Researcher: The target is the AbiEi antitoxin, a transcriptional regulator of a Type IV TA system from Lachnospiraceae.

Target sequence: MHHLKKLADSGTICRFEPGVYYFPKTDIFGERMSLSPDTVAVHKYIMRRGKRVGYYSGYTLANRMGLSTQVPFTQEISSNFAPALVRKMTIKNRQYIIRRPVVEVTEENAPVLQFLDCLKDIEKCTELEPEKCGKILTEFARKNAITKKKIDMIIANYPIKVYKAIYETEVEYVSS

Starting minibinder: MATYSESGPWLEFTLTRPDGSIAAILFADEDDPAAIKVLKELKKMSDDELEEFFEDLEDRLPEQ

Here is the predicted structure of the unmutated complex.
């Protein structure tokens, strides 16, 4: 305890926010680097102890998928550790919406949740034609081995408009 | 309820309450030996010692 406090006191621990501390970095140009709000958000809501507990959702996901070119001001996360059904919060200078997922998030099901979330939000989140959205989502499904069986296990937790979006985009799944 | 993980350019030590909420996190550069030494010492501490350590930091450090 005593020697550890001396090491910490040797000048370098900063408080980012209550309960969040860091040893600052210095970049190659000699400038001090702080934590990013997204680093903190990831460790609180997306990855805990090396285990997936959430994922970026909503407009954030749509942008990262290439369905939208607009970078959202507010970051959206679905997390097993959301403090409420929906919670708006700020981490430092950045706004977040943290939502409970439709089912418990795991590493195995996260791509299926992302796929279905994109379809659920497609009318709000994209400026692309349905055919182009379908190509993007089909490639995502192939990359992540998303099968009809995996979708069928989860899709009942989603609004009926997801079926309309599947029809309109002509998105393809991995067979078997 | 303390964990140690490597995540990109930041290493982190997390103290978790029994209900799963986060009581404290300390981030360190993976390339900073002094910081890594602190993280390794924290991993050896009891929950009571960890709570004392982070309460002391909270009391002494201003928010940035």
């Amino acid at each position: 305890m005593h020697h550890l406090k001396k090491l910490a006191d040797s000048g370098t621990i900063c408080r980012f926010e209550p309960g969040v501390y860091y040893f600052p970095k210095t970049d190659i140009f000699g400038e001090r680097m702080s934590l990013s709000p997204d680093t903190v958000a990831v460790h609180k809501y997306i990855m805990r102890r090396g285990k997936r507990v959430g994922y970026y959702s909503g407009y954030t996901l749509a942008n990262r998928m290439g369905l939208s070119t607009q970078v959202p001001f507010t970051q959206e996360i679905s997390s097993n550790f959301a403090p409420a059904l929906v919670r708006k919060m700020t981490i430092k200078n950045r706004q977040y919406i943290i939502r409970r997922p439709v089912v418990e998030v795991t590493e195995e099901n996260a791509p299926v949740l992302q796929f279905l979330d994109c379809l659920k939000d497609i009318e709000k989140c994209t400026e692309l034609e349905p055919e182009k959205c379908g190509k993007i989502l089909t490639e995502f499904a192939r990359k992540n081995a998303i099968t009809k069986k995996k979708i069928d296990m989860i899709i009942a937790n989603y609004p009926i408009k997801v079926y309309k979006a599947i029809y309109e985009t002509e998105v393809e799944y991995v067979s078997s | 309820m303390a964990t140690y993980s490597e995540s990109g350019p930041w290493l982190e030590f997390t103290l978790t309450r029994p209900d799963g909420s986060i009581a404290a996190i300390l981030f360190a550069d993976e390339d900073d030996p002094a910081a890594i030494k602190v993280l390794k010492e924290l991993k050896k501490m009891s929950d009571d010692e960890l709570e004392e350590f982070f309460e002391d930091l909270e009391d002494r450090l201003p928010e940035q």

Modeller: All structures and outcomes here are computed predictions, not laboratory measurements.

Researcher: What happens with E12N and L57N in the binder?

Modeller: The pair is predicted to be damaging. Strand residue N12 hydrogen-bonds to target H43 instead of packing against it, while helix residue N57 loses leucine's contacts with target I13 and Y21. A polar amide may suit that hydrophobic patch poorly. The starting design remains the running best.

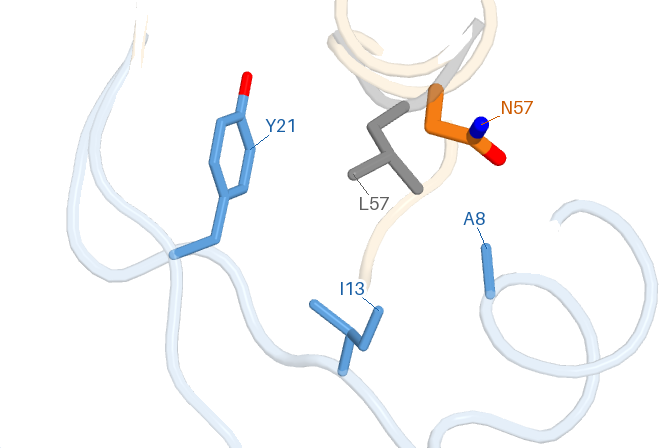
L57N near target A8, I13 and Y21, with the old side chain gray, the new one orange and target residues blue. Only one of the repeated predictions is pictured each time, with dashes for its possible hydrogen bonds; the description keeps to bonds found in a majority of the models.

Researcher: And S7A with D29P?

Modeller: This design is predicted to be advantageous and becomes the running best. In the third strand, P29 keeps aspartate's contact with target K25 and adds target F23, plausibly a good partner for its nonpolar ring. A7 gives up only a glancing contact with target H43. Neither change is tested alone.

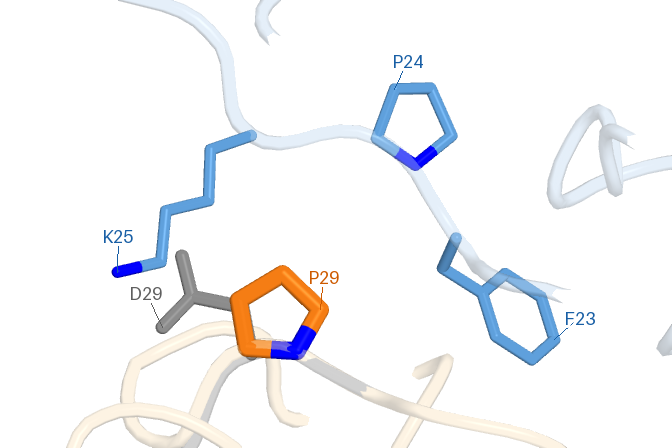
D29P beside target F23, P24 and K25.

Researcher: What about I22L, L61M, E63L and Q64K?

Modeller: These loop changes are predicted to be damaging and are dropped. M61 reaches more of the target, but L22 loses target R48, and K64 loses glutamine's backbone hydrogen bonds to target R15 and K92. Those losses may outweigh the added packing.

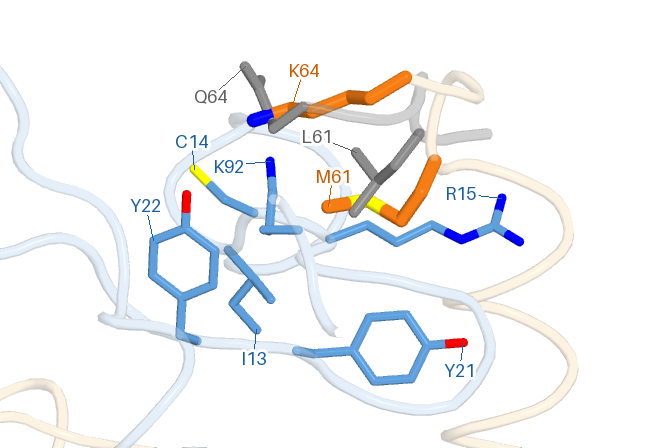
L61M and Q64K with target I13, R15, Y21 and K92.

Researcher: How do L42S and E58L fare?

Modeller: They are predicted to be severely damaging, so neither stays. S42, in the first helix, lets go of target L4. In the second helix, E58 forms a salt bridge with target R15 and hydrogen bonds with target G19 and Y21. Leucine's side chain can make none of these, a likely cost.

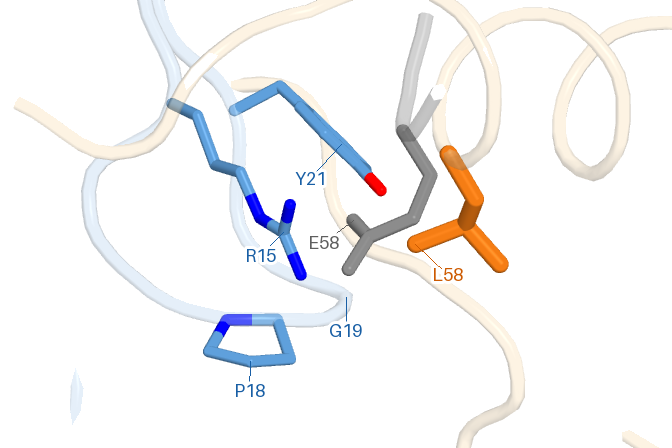
E58L among target R15, P18, G19 and Y21.

Researcher: Suppose the changes are F27V, M45L and E58F.

Modeller: That design is predicted to be strongly damaging and is set aside. V27 preserves the backbone pairing with the target's strand but loses phenylalanine's packing against target V20, Y22, L35, T39 and V40, presumably for lack of reach. F58 forfeits the salt bridge, and loop residue L45 only grazes target M1 and L4, where methionine packs.

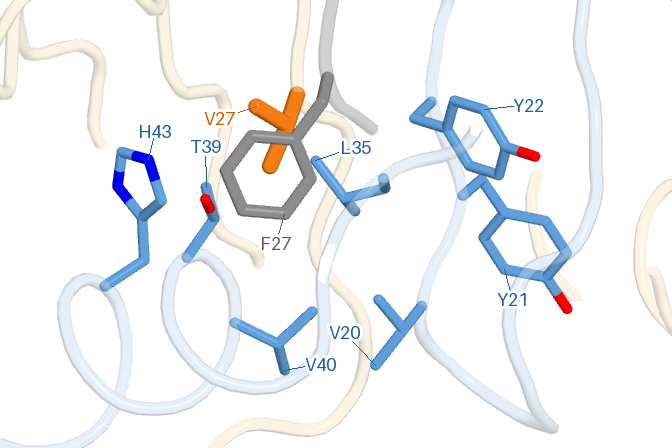
F27V facing target V20, Y22, L35, T39, V40 and H43.

Researcher: What do I22L, E41K, F53L and F54L do?

Modeller: Together they are predicted to be highly damaging, and the running best stands. L22 loses target R48; in the helices, K41 loses target L4 and L53 loses target A8, though L54 still meets target Y21. Binder L26 also slips off target Y22 and F23, suggesting widely loosened packing.

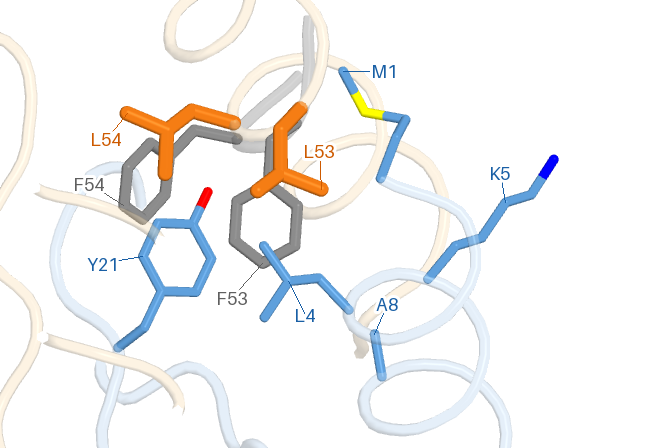
F53L and F54L near target M1, L4, A8 and Y21.

Researcher: And A7D, L57A and R60K?

Modeller: These are predicted to be tolerated, with no clear change, and are not adopted. D7 merely brushes target G50, A57 keeps target Y21 but loses I13, and K60 lacks arginine's salt bridge to target D9. Neither that bridge nor a large residue at binder position 57 appears essential.

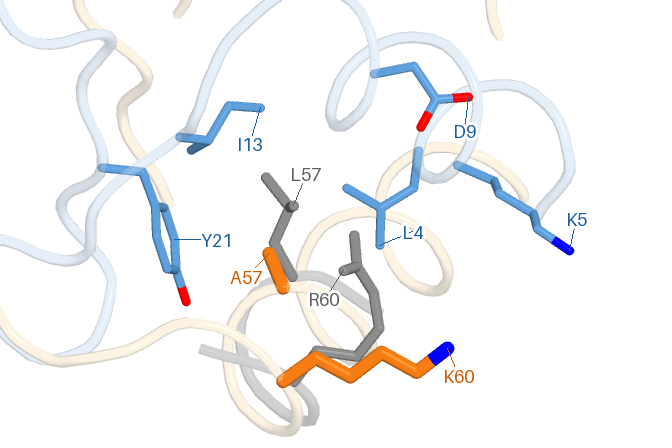
L57A and R60K with target D9, I13 and Y21.

Researcher: What comes of E12M, I22L, A24D and E63Q?

Modeller: The set is predicted to be damaging and is discarded. The changed residues keep nearly the same contacts, which explains little. Elsewhere, binder E58 loses its hydrogen bond to target G19 and binder L61 leaves target I13, which may contribute.

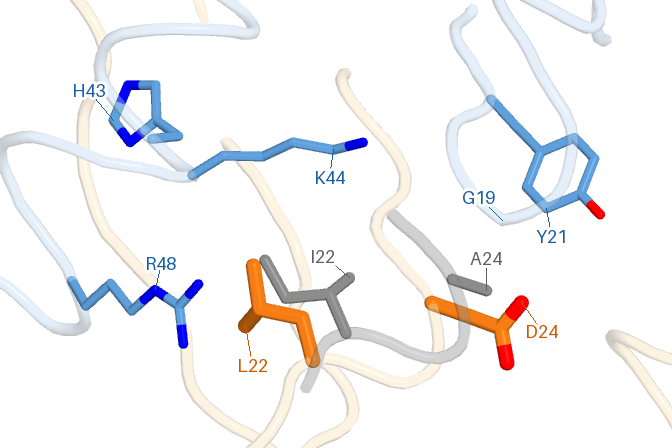
I22L and A24D near target G19, Y21, K44 and R48.

Researcher: How about A7E, L26I, A28L and Q64R?

Modeller: This design is predicted to be damaging, so it is not kept. In the third strand, L28 gains packing against target F23, but I26 loses target I13 and Y22; isoleucine's branching may fit less well. R64 retains its backbone hydrogen bonds but stops packing against target R15, and E7 makes no lasting contact.

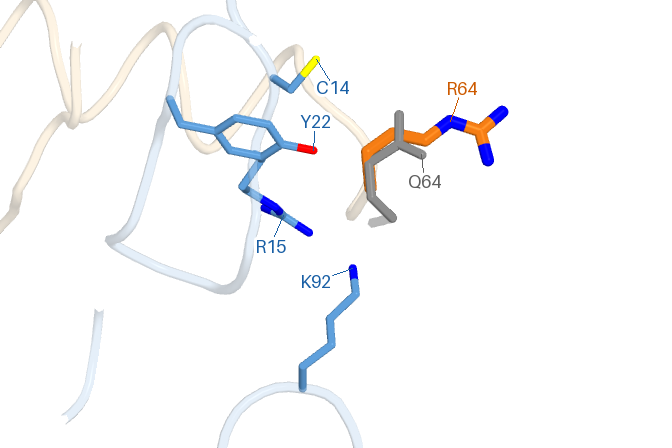
Q64R beside target C14, R15, Y22 and K92.

Researcher: What follows from T3S, E12S, G20D and I25M?

Modeller: They are predicted to be advantageous, and all join the running best. S12 adds a hydrogen bond to target H43 while still packing there. M25 keeps its strand pairing and touches target H43 as well as K44, and loop residue D20 gains target F81. S3 loses target R49, but the closer fit around the histidine may compensate.

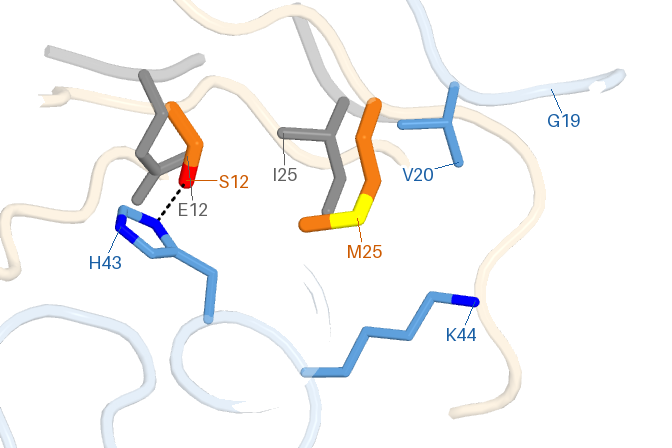
I25M and E12S with target G19, V20, H43 and K44.

Researcher: And L11R, A24Q, L26M and F27Y?

Modeller: The combination is predicted to be damaging and is left behind. Y27 gains a hydrogen bond to target H43, but binder S12 loses its hold on that residue, so the new hydroxyl may compete with serine. M26 loses target Y22, while R11 and Q24 hardly engage the target.

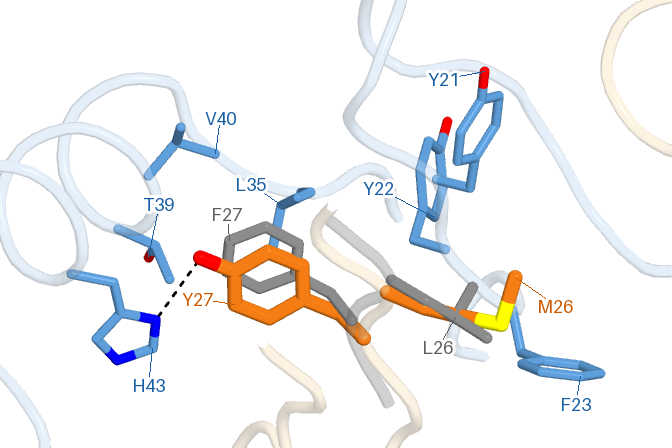
F27Y and L26M against target Y21, Y22, F23 and H43.

Researcher: What about A7S with R60Y?

Modeller: The pair is predicted to be tolerated, about level with the running best, which stays. Y60 trades the salt bridge for packing against target K5 and D9, perhaps an even exchange. S7 only skims target V42 and H43.

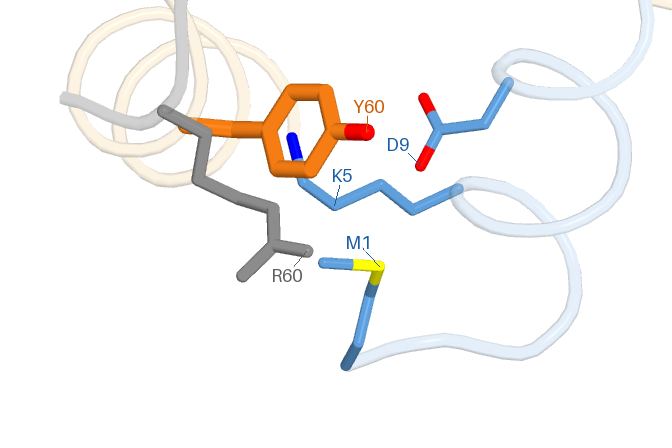
R60Y near target M1, K5 and D9.

Researcher: How do E41D, F54R and R60I compare?

Modeller: They are predicted to be damaging, and none carries forward. The shorter D41 loses target L4, R54 loses phenylalanine's contact with target Y21, and I60 swaps the salt bridge for packing against target A8. Since other designs tolerate losing that bridge, the lost packing seems the likelier cause.

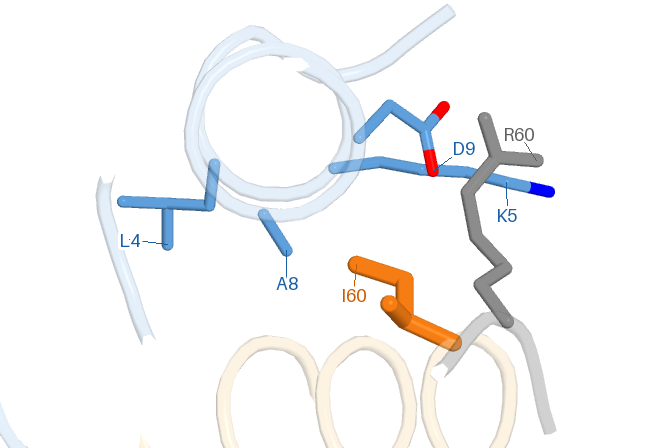
R60I with target L4, K5, A8 and D9.

Researcher: What happens with I22L, F27Y, L61I and Q64N?

Modeller: This design is predicted to be severely damaging and is dropped. Y27 again bonds to target H43 as binder S12 loses it, and also gives up target V40. N64 loses glutamine's hydrogen bond to target R15. L22 keeps its contacts and I61 adds some, so contacts only partly explain a drop this large.

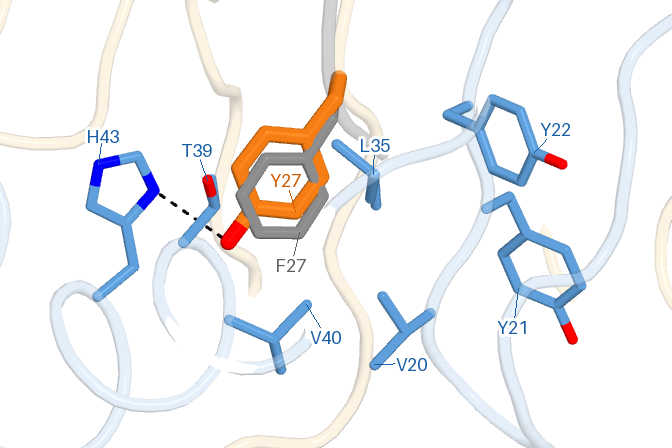
F27Y among target V20, Y22, L35, T39, V40 and H43.

Researcher: And Y4I, W10Y and T16E?

Modeller: These strand changes are predicted to be advantageous, giving a new running best. Where threonine only grazes target R49, E16 forms salt bridges with target R48 and R49, and binder D20 now pairs with that R49 too. I4 brushes target G50, and Y10 loses target Y22. Charge complementarity is a plausible reason, though T16E is not isolated.

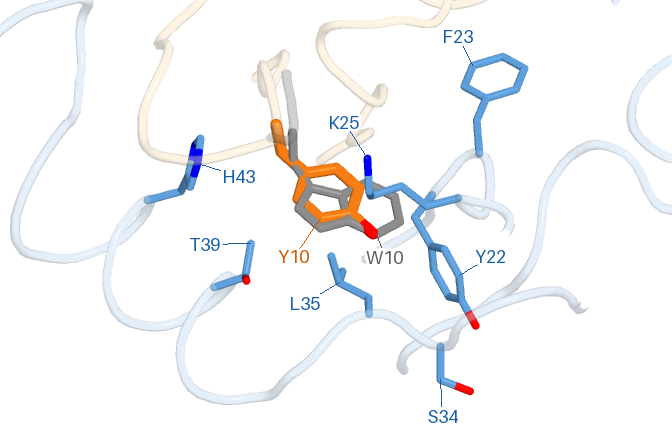
W10Y beside target Y22, K25, L35 and T39.

Researcher: What do E16R and D20M do?

Modeller: They are predicted to be damaging, so both acids stay. R16 puts a positive charge near target R48, and M20 loses aspartate's contacts with target R48, R49 and F81. The salt bridges from both positions vanish, supporting the inference that this patch prefers negative partners.

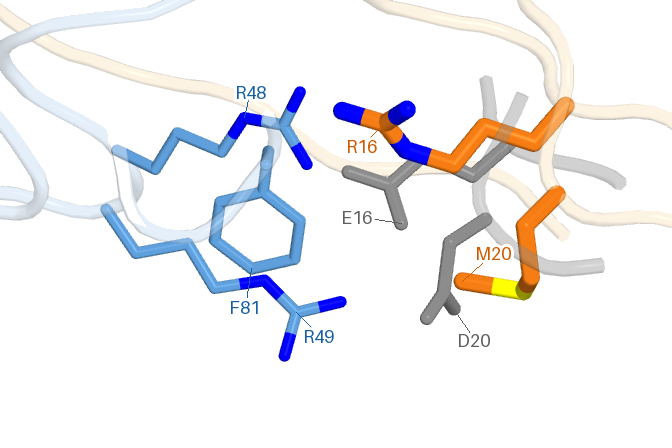
E16R and D20M near target R48, R49 and F81.

Researcher: How about L26E with E41L?

Modeller: The pair is predicted to be strongly damaging and is not kept. The binder cannot be placed reliably, so its new contacts are unknown. In the running best, L26 nestles against target I13, Y21, Y22 and F23, while E41 has no stable partner. Burying a charge at binder position 26 is the probable difficulty.

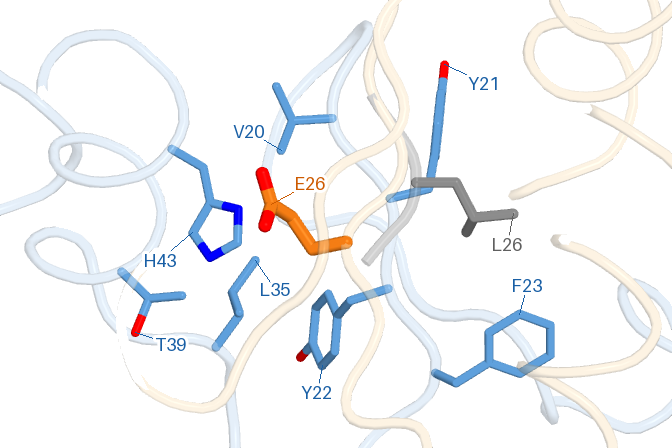
L26E laid onto the earlier design's pose, near target V20, Y21, Y22 and F23.

Researcher: Which design is best overall?

Modeller: The one carrying T3S, Y4I, S7A, W10Y, E12S, T16E, G20D, I25M and D29P. Together these are predicted to be highly advantageous over the start, with a confidently modelled interface.

Final sequence: MASISEAGPYLSFTLERPDDSIAAMLFAPEDDPAAIKVLKELKKMSDDELEEFFEDLEDRLPEQ

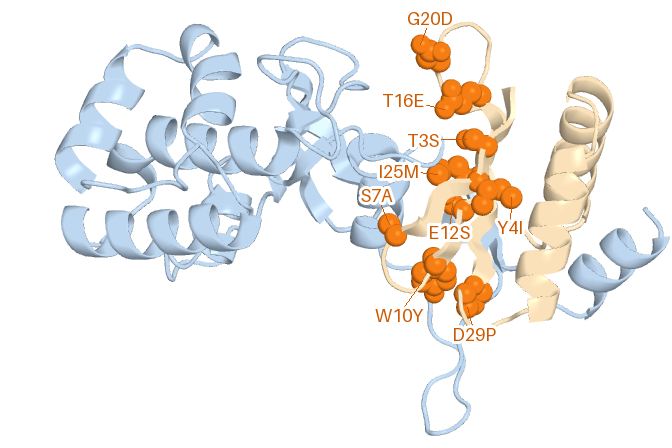
The whole final complex, with the target pale blue, the binder pale orange and side chains that differ from the start as orange spheres.

Researcher: What does this target want from a binder?

Modeller: The predictions favor a binder strand whose positions 25 and 27 pair with the backbone of target G19, Y21 and F23, carrying nonpolar M25, L26, F27 and P29. Around it, they favor a small polar S12 at target H43, acidic E16 and D20 at target R48 and R49, aromatic F54 at target Y21, and E58 and Q64 at target R15. Binder positions 7 and 60 look permissive.

They disfavor charge at binder positions 26 and 54, a positive residue at 16, hydrophobic replacements for E58, and valine or tyrosine at 27. Because every design combines changes, each of these preferences remains an inference.